# A minibinder interface on a Rhodobacterales copper transport protein

The target is a copper transport protein from Rhodobacterales. Its site is a largely acidic surface of strands and loops, faced by helices 2 and 3 of a 65-residue minibinder.

Target sequence: MKYLIATLATALSLSAAPAIAHGMLSGSEPTDGEVLTEAPEAVLLEFSEDLEPALSKVTVTDSTGAPVETAAPVTDEGANTLRLDLPEIAPGTYKVDWSVTSVDTHSTSGSYSFTLN

Starting binder: QPPPISLPELRRRLQELLDQAPGISIAGEMAILQEERELRQRSTSPAQEAALQQFRKELKKKRAQ

The predicted pose of the binder on its target:
């Protein structure tokens, strides 16, 4: 077991290449599951890599399944963030769907929700 | 559980955040909102809630500057 532990430590180093998080969502405002008492003016997303903003999409859907109309998201100079301006929204639960392409050409997607009371 | 915050301390902390808002980056805006969430968790009175609501209105205005 000692040589296996040492071999596993070396092999674990070789076998445990971290999943390269190609454009993984690393933060959001509102956060997933957040309950707000005031309407947010935007959805803000932060990613683990710089993005191709023109190939990246963020959509917001209200609790009836209707899309919230928005312009295209914008980014900062670093290109690892997205801001999606929101119109005035009514109380309810909203789903945020994001689909992004990182500068290394990989695409990732996900979703989360928030609630406005 | 974070300790409660006094109204004067809450107002002071919120003003410090507002002072950062003009011209702020998206990442900076996220940091401001994350700190405001922490302060909201420490705020339990109607007066504190009113201060937090006014902060959101002021943040929107200053960010647009």
């Amino acid at each position: 077991m000692k040589y296996l532990i040492a071999t596993l430590a070396t092999a674990l180093s070789l076998s445990a290449a971290p999943a390269i998080a190609h454009g993984m969502l690393s933060g959001s405002e509102p956060t997933d599951g957040e309950v707000l008492t005031e309407a947010p003016e935007a959805v803000l997303l932060e990613f683990s890599e710089d993005l191709e903003p023109a190939l990246s999409k963020v959509t917001v859907t209200d609790s009836t399944g209707a899309p919230v109309e928005t312009a295209a998201p914008v980014t900062d100079e670093g290109a690892n963030t997205l801001r999606l301006d929101l119109p005035e929204i009514a109380p309810g639960t909203y789903k945020v769907d994001w689909s992004v392409t990182s500068v290394d050409t990989h695409s990732t997607s996900g979703s989360y929700s928030f609630t406005l009371n | 559980q974070p300790p409660p915050i006094s109204l004067p301390e809450l107002r002071r902390r919120l003003q410090e955040l507002l002072d950062q808002a003009p011209g702020i980056s998206i990442a900076g805006e996220m940091a401001i909102l994350q700190e405001e969430r922490e302060l909201r968790q420490r705020s339990t009175s109607p007066a504190q809630e009113a201060a937090l609501q006014q902060f959101r209105k002021e943040l929107k205005k200053k960010r647009a500057q």

All structures and binding effects here, however plausible, are computed rather than measured. Each variant is built on and compared with the incumbent, the best design so far. Residues belong to the binder unless marked as the target's.

## Helix 2 and the flanking helix 3

The first variant, S25K/I26K/L33K/R37Y, is predicted to reduce binding sharply. Originally, I26 nestles among target L44, T75, D76 and T81 to R83, while R37 pairs with target E29 and E34. The variant cannot be placed reliably, perhaps because it buries a charge and removes those salt bridges.

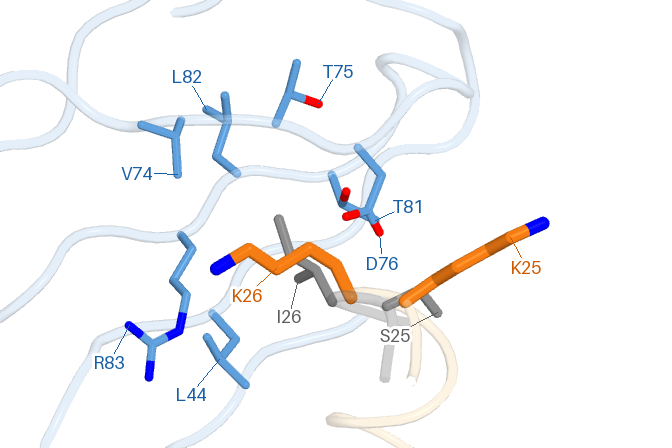
I26K and S25K overlaid on the earlier pose near target L44 and D76, with old side chains gray, new ones orange and target residues blue. Each close-up shows one of several predicted models, with close polar atoms joined by dashes; the description keeps to bonds found in a majority of the models.

The R40F/Q53M/R63I variant is expected to bind less strongly. I63 cannot keep the salt bridge from R63 to target E41, and M53 only grazes target E38, against which Q53 rests.

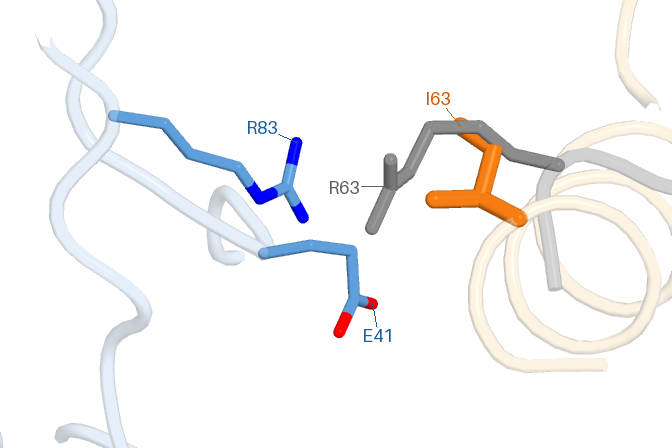
R63I beside target E41 and R83.

In silico, A27K/Q34R should raise affinity, and it becomes the incumbent. A27 offers only a backbone hydrogen bond to target D76, whereas the long, cationic K27 forms a salt bridge with target E46, hydrogen-bonds to target N80 and lies against target T81. Position 34 merely brushes target E29 either way, although neither mutation is tested alone.

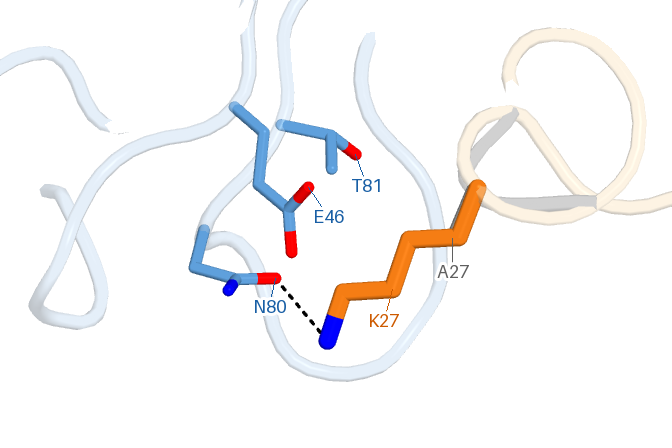
A27K with target E46, N80 and T81.

## Helix 2 along the strands and acidic loops

For S25W/R37Y/R63H, the computed verdict is a large loss. No dependable pose emerges. Tyrosine lacks the charge with which R37 engages target E29 and E34, though the bulky W25 may also interfere.

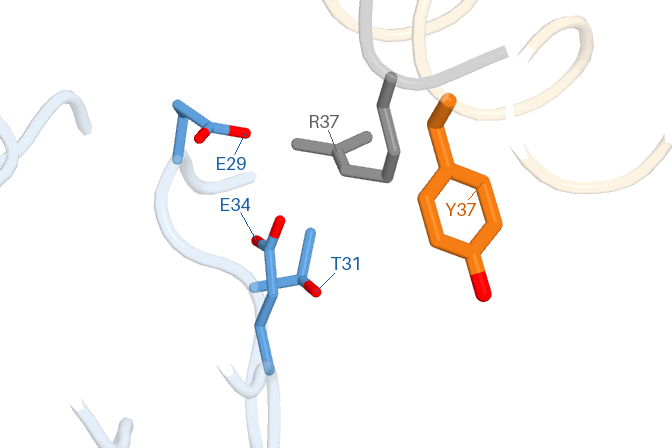
R37Y near target E29, T31 and E34.

M30R/E49K is predicted to reduce binding. R30 gains a salt bridge to target E46 but gives up methionine's packing against target L44 and L45, while K49 removes a like charge near target E38. Nonpolar coverage of the strands may matter more than these electrostatic benefits.

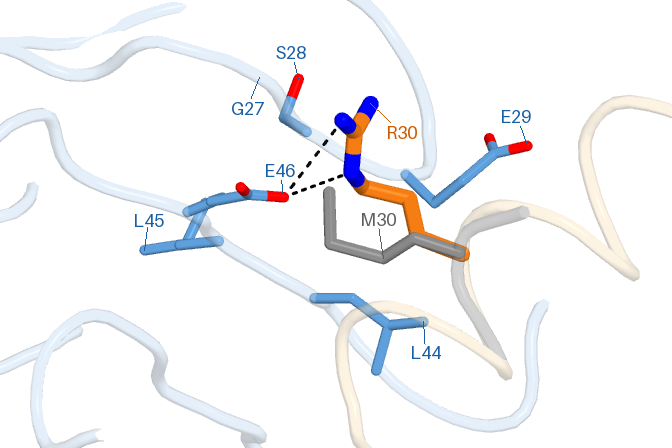
M30R over target G27 to E29 and L44 to E46.

The Q1R/K27Q/R37Y/R56K variant is expected to bind far less strongly. Its placement is uncertain, but it lacks the charges that link K27 to target E46 and R37 to target E29 and E34.

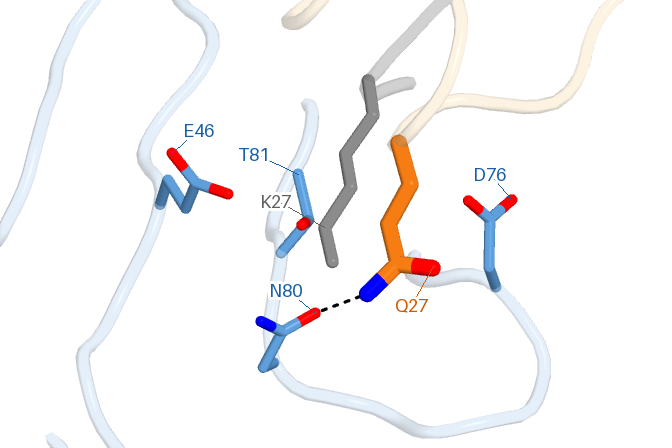
K27Q beside target E46, D76, N80 and T81.

In silico, K27A/E36Y/R56Q should lower affinity. A27 falls back on its backbone bond to target D76, and Q56 loses the salt bridge to target E38. R34 takes over the pairing with target E46 from K27, apparently without compensating in full.

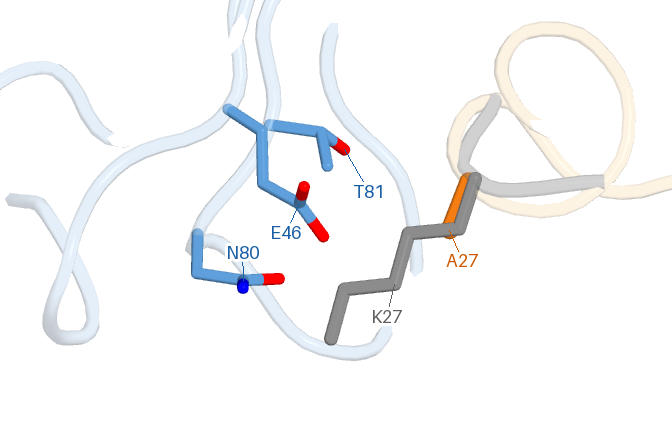
K27A with target E46, N80 and T81.

For M30Y/S43A/A50E/R56K, the computed verdict is roughly neutral, and the incumbent stays. Y30 covers much the same strand surface as methionine, trading target L45 for T81, which suggests room for a ring. Meanwhile, salt bridges from position 56 to target E38 and from R37 to target E34 disappear.

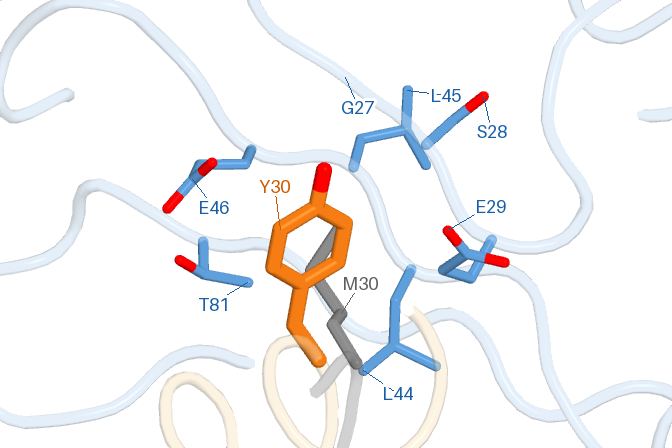
M30Y near target L44, E46 and T81.

Q1L/R37M is predicted to reduce binding. Position 1 makes no lasting contact before or after, so the likelier cause is M37, which has much of arginine's length but no charge to pair with target E29 and E34.

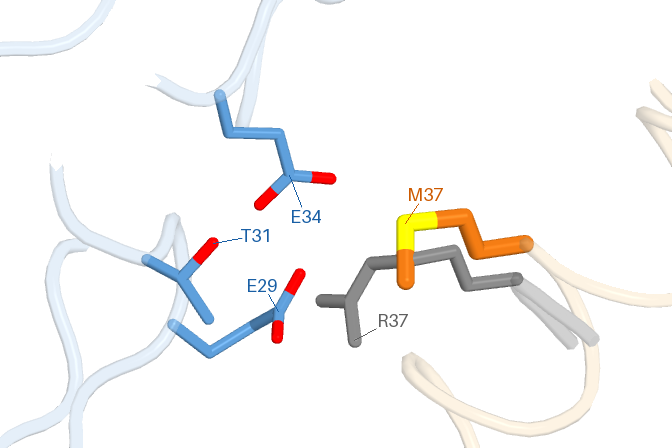
R37M beside target E29, T31 and E34.

The K27N/Q53I variant is expected to bind about as strongly, and is not adopted. N27 replaces lysine's links to target E46 and N80 with a hydrogen bond to target T81, and L33 newly reaches target L44. A neutral polar side chain thus seems tolerable at 27.

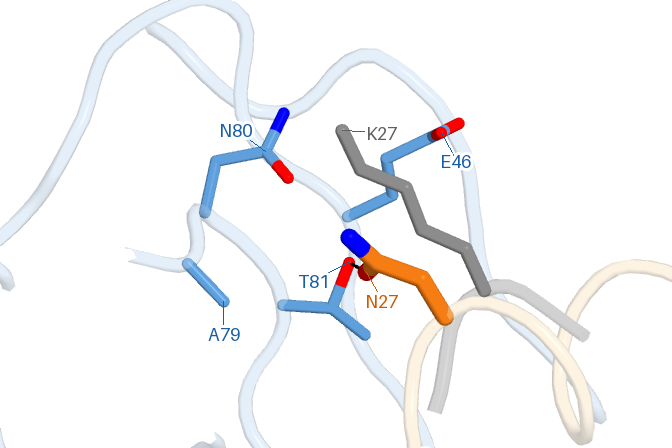
K27N with target E46, N80 and T81.

In silico, M30F/A31G/E49A/Q54E should raise affinity, and all four mutations carry forward. F30 spreads over target G27 to E29, L44 and E46, exchanging methionine's contact with target L45 for T81. A flat ring plausibly suits the surface beside a glycine, but A49 also removes a repulsion with target E38, so credit cannot be assigned. Positions 31 and 54 make no persistent contact.

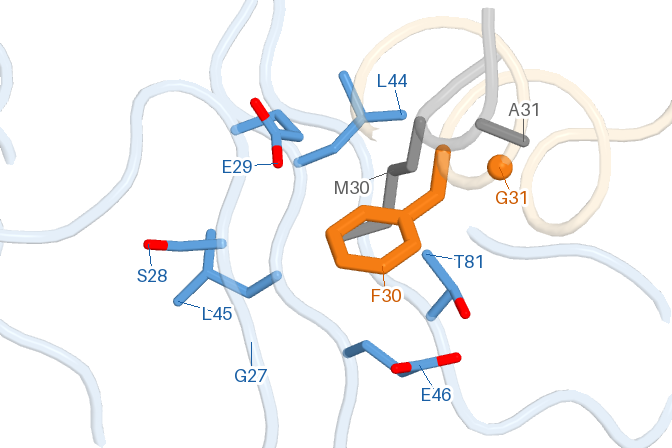
M30F and A31G near target G27, L44 and T81.

## The packing face of helix 2 and its charged rim

For R34I/R37L, the computed verdict is a large loss. Both incumbent arginines lean on target E29, with R37 forming a salt bridge and also touching target T31 and E34. The variant has no reliable pose, consistent with aliphatic side chains being poor partners for this acidic patch.

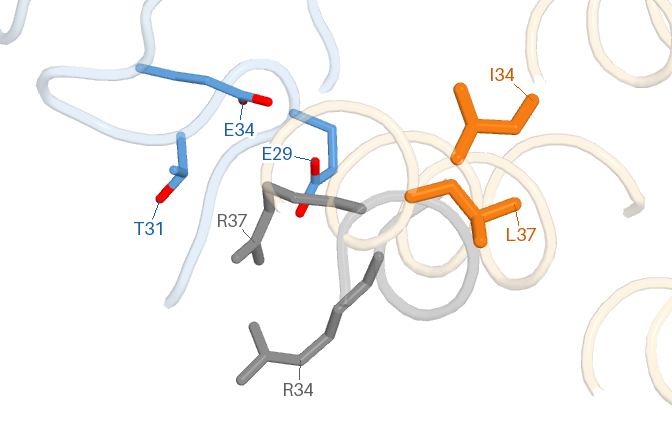
R37L and R34I overlaid on the earlier pose near target E29, T31 and E34.

I26L/E29W/F30L/R37Q is predicted to reduce binding greatly. It reshapes both central packing residues and removes the charges pairing binder E29 with target R83 and R37 with target E29. With no trustworthy pose, these effects cannot be separated.

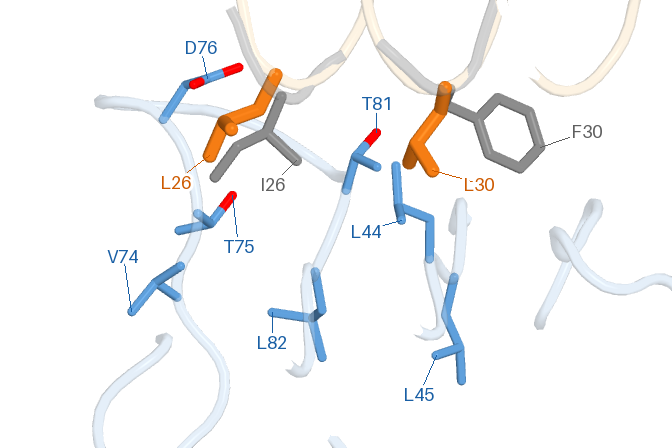
I26L and F30L overlaid on the earlier pose near target L44, D76 and T81.

The I26V/Q53V/K61V variant is predicted to bind more strongly, and becomes the incumbent. V26, smaller but still β-branched, lets go of target V74 while keeping target T75, D76, T81 and R83, including the backbone bond to D76. V53 touches target E38 without glutamine's hydrogen bond, and position 61 stays off the interface. These contacts do not explain the gain.

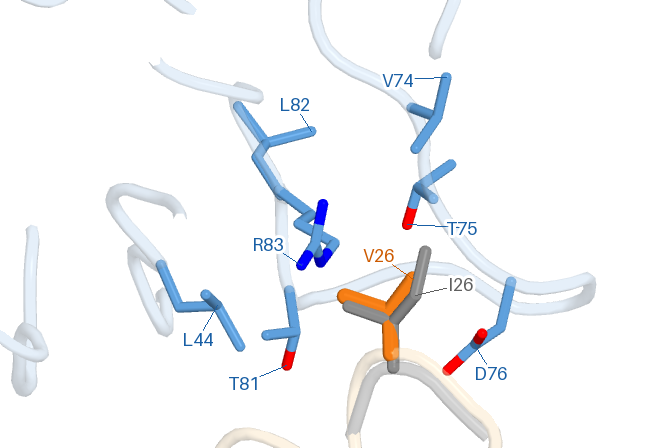
I26V among target V74 to D76 and T81 to R83.

In silico, V26L/E29I/R40Q/R56K should lower affinity markedly. The variant cannot be positioned with confidence. It removes the charges behind the salt bridges from binder E29 to target R83 and from R40 to target E34, and leucine may fit the valine site poorly.

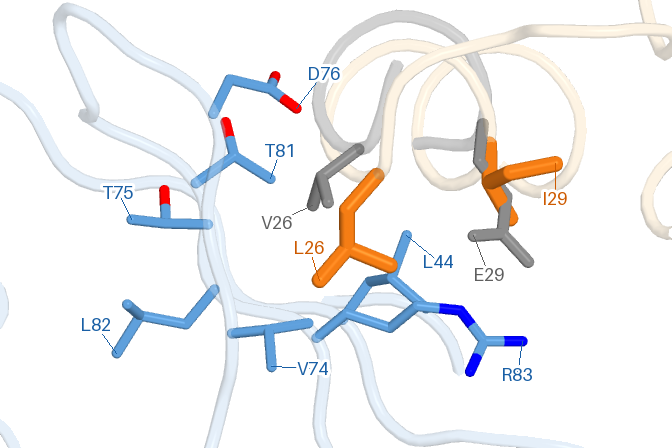
V26L and E29I overlaid on the earlier pose near target L44, D76 and R83.

For F30Y/L33A/R34P, the computed verdict is a large loss, with the binding geometry left unresolved. Because tyrosine at 30 is tolerated in an earlier variant, suspicion falls on proline disrupting helix 2 and on alanine being too short to replace L33 against target E29 and L44.

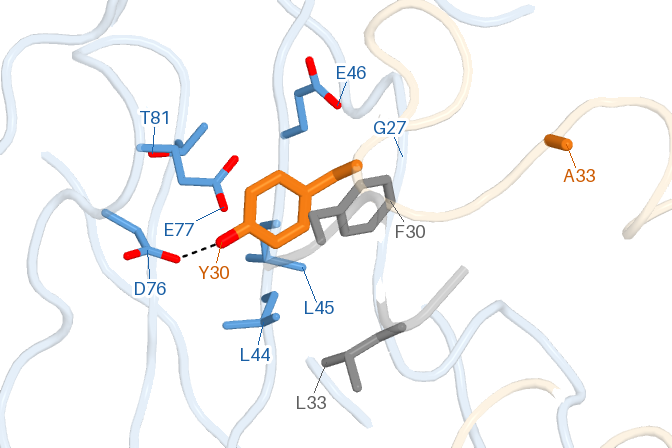
F30Y and L33A near target G27, L44 and E46.

E16A/V26I/F30I/V53Q is predicted to reduce binding sharply. I30 reaches only target E29 and L44, abandoning the rest of the surface under the ring. K27 also loses its bond to target N80, and L33 its contact with target L44. I26 and Q53 occur in earlier incumbents and position 16 lies outside the interface, making F30I the likeliest cause.

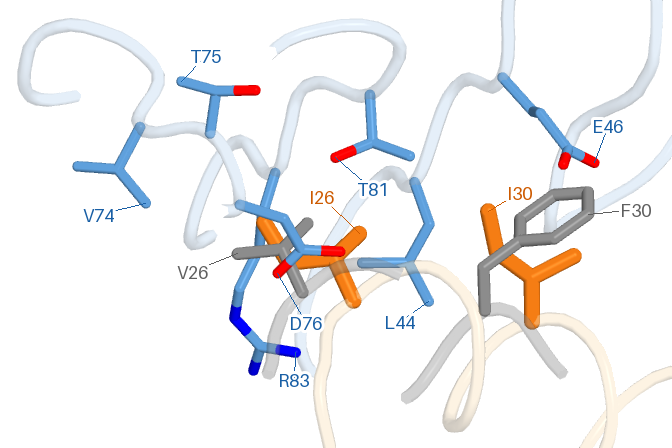
V26I and F30I with target L44, E46 and T81.

The V26I/K27F/F30L/L33E variant is expected to bind far less strongly. It yields no credible pose. Plausible causes are the loss of lysine's pairing with target E46, the missing ring at 30, and a carboxylate introduced where L33 meets target E29.

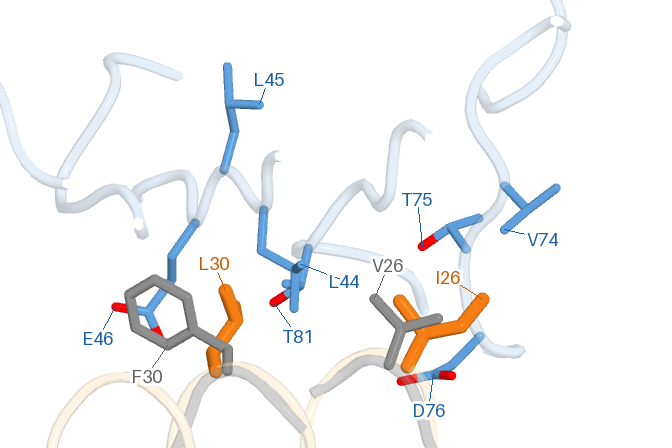
V26I and F30L overlaid on the earlier pose near target L44, E46 and T81.

In silico, L33M/R56Q should lower affinity. M33 keeps leucine's contact with target E29 but misses target L44, and Q56 loses arginine's glancing contacts with target L36, A39 and P40. Thinner hydrophobic packing may contribute.

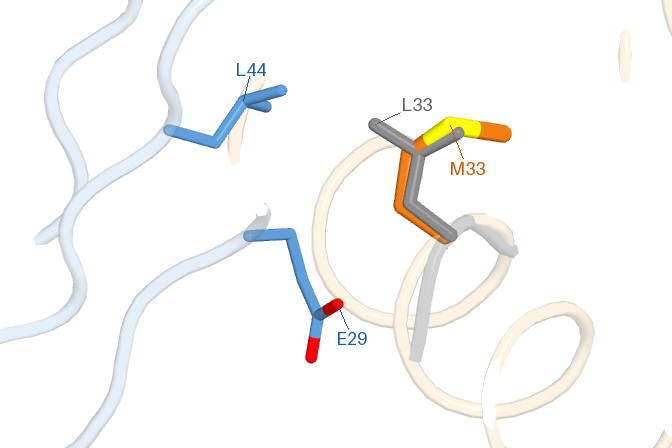
L33M beside target E29 and L44.

## The whole interface

The best design overall combines A27K/Q34R, M30F/A31G/E49A/Q54E and I26V/Q53V/K61V. It is predicted to bind far better than the starting design, with a confidently modelled interface.

Final binder: QPPPISLPELRRRLQELLDQAPGISVKGEFGILREERELRQRSTSPAQAAALVEFRKELKVKRAQ

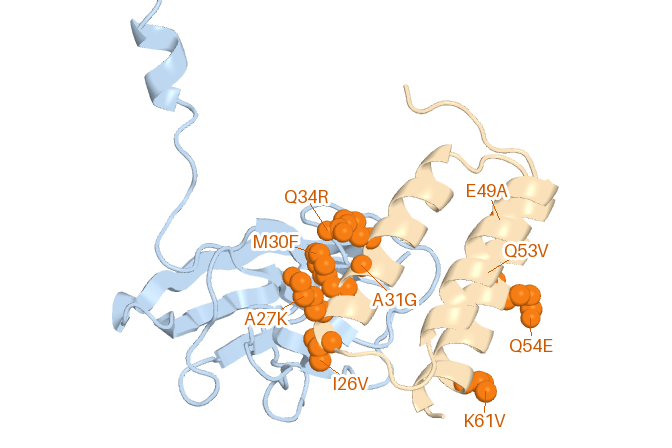
The final complex, with the target pale blue, the binder pale orange and side chains that differ from the start as orange spheres.

The predictions favor a compact hydrophobic center on helix 2: a β-branched residue at 26 with its backbone bonded to target D76, an aromatic ring at 30 across the strands, and leucine at 33 against target L44. Around it they favor complementary polar groups: lysine, or possibly asparagine, at 27 near target E46 and T81, glutamate at 29 for target R83, and arginines at 37 and 40 for target E29 and E34. Helix 3 adds peripheral contacts, with V53 against target E38 and K60 paired with target E41.

Since every variant combines mutations, these preferences remain inferences. The most consistent warning is against replacing R37, as every variant lacking it is predicted to bind worse. The predictions also disfavor arginine or a branched aliphatic residue at 30, lysine or leucine at 26, a charge at 33, and proline within helix 2.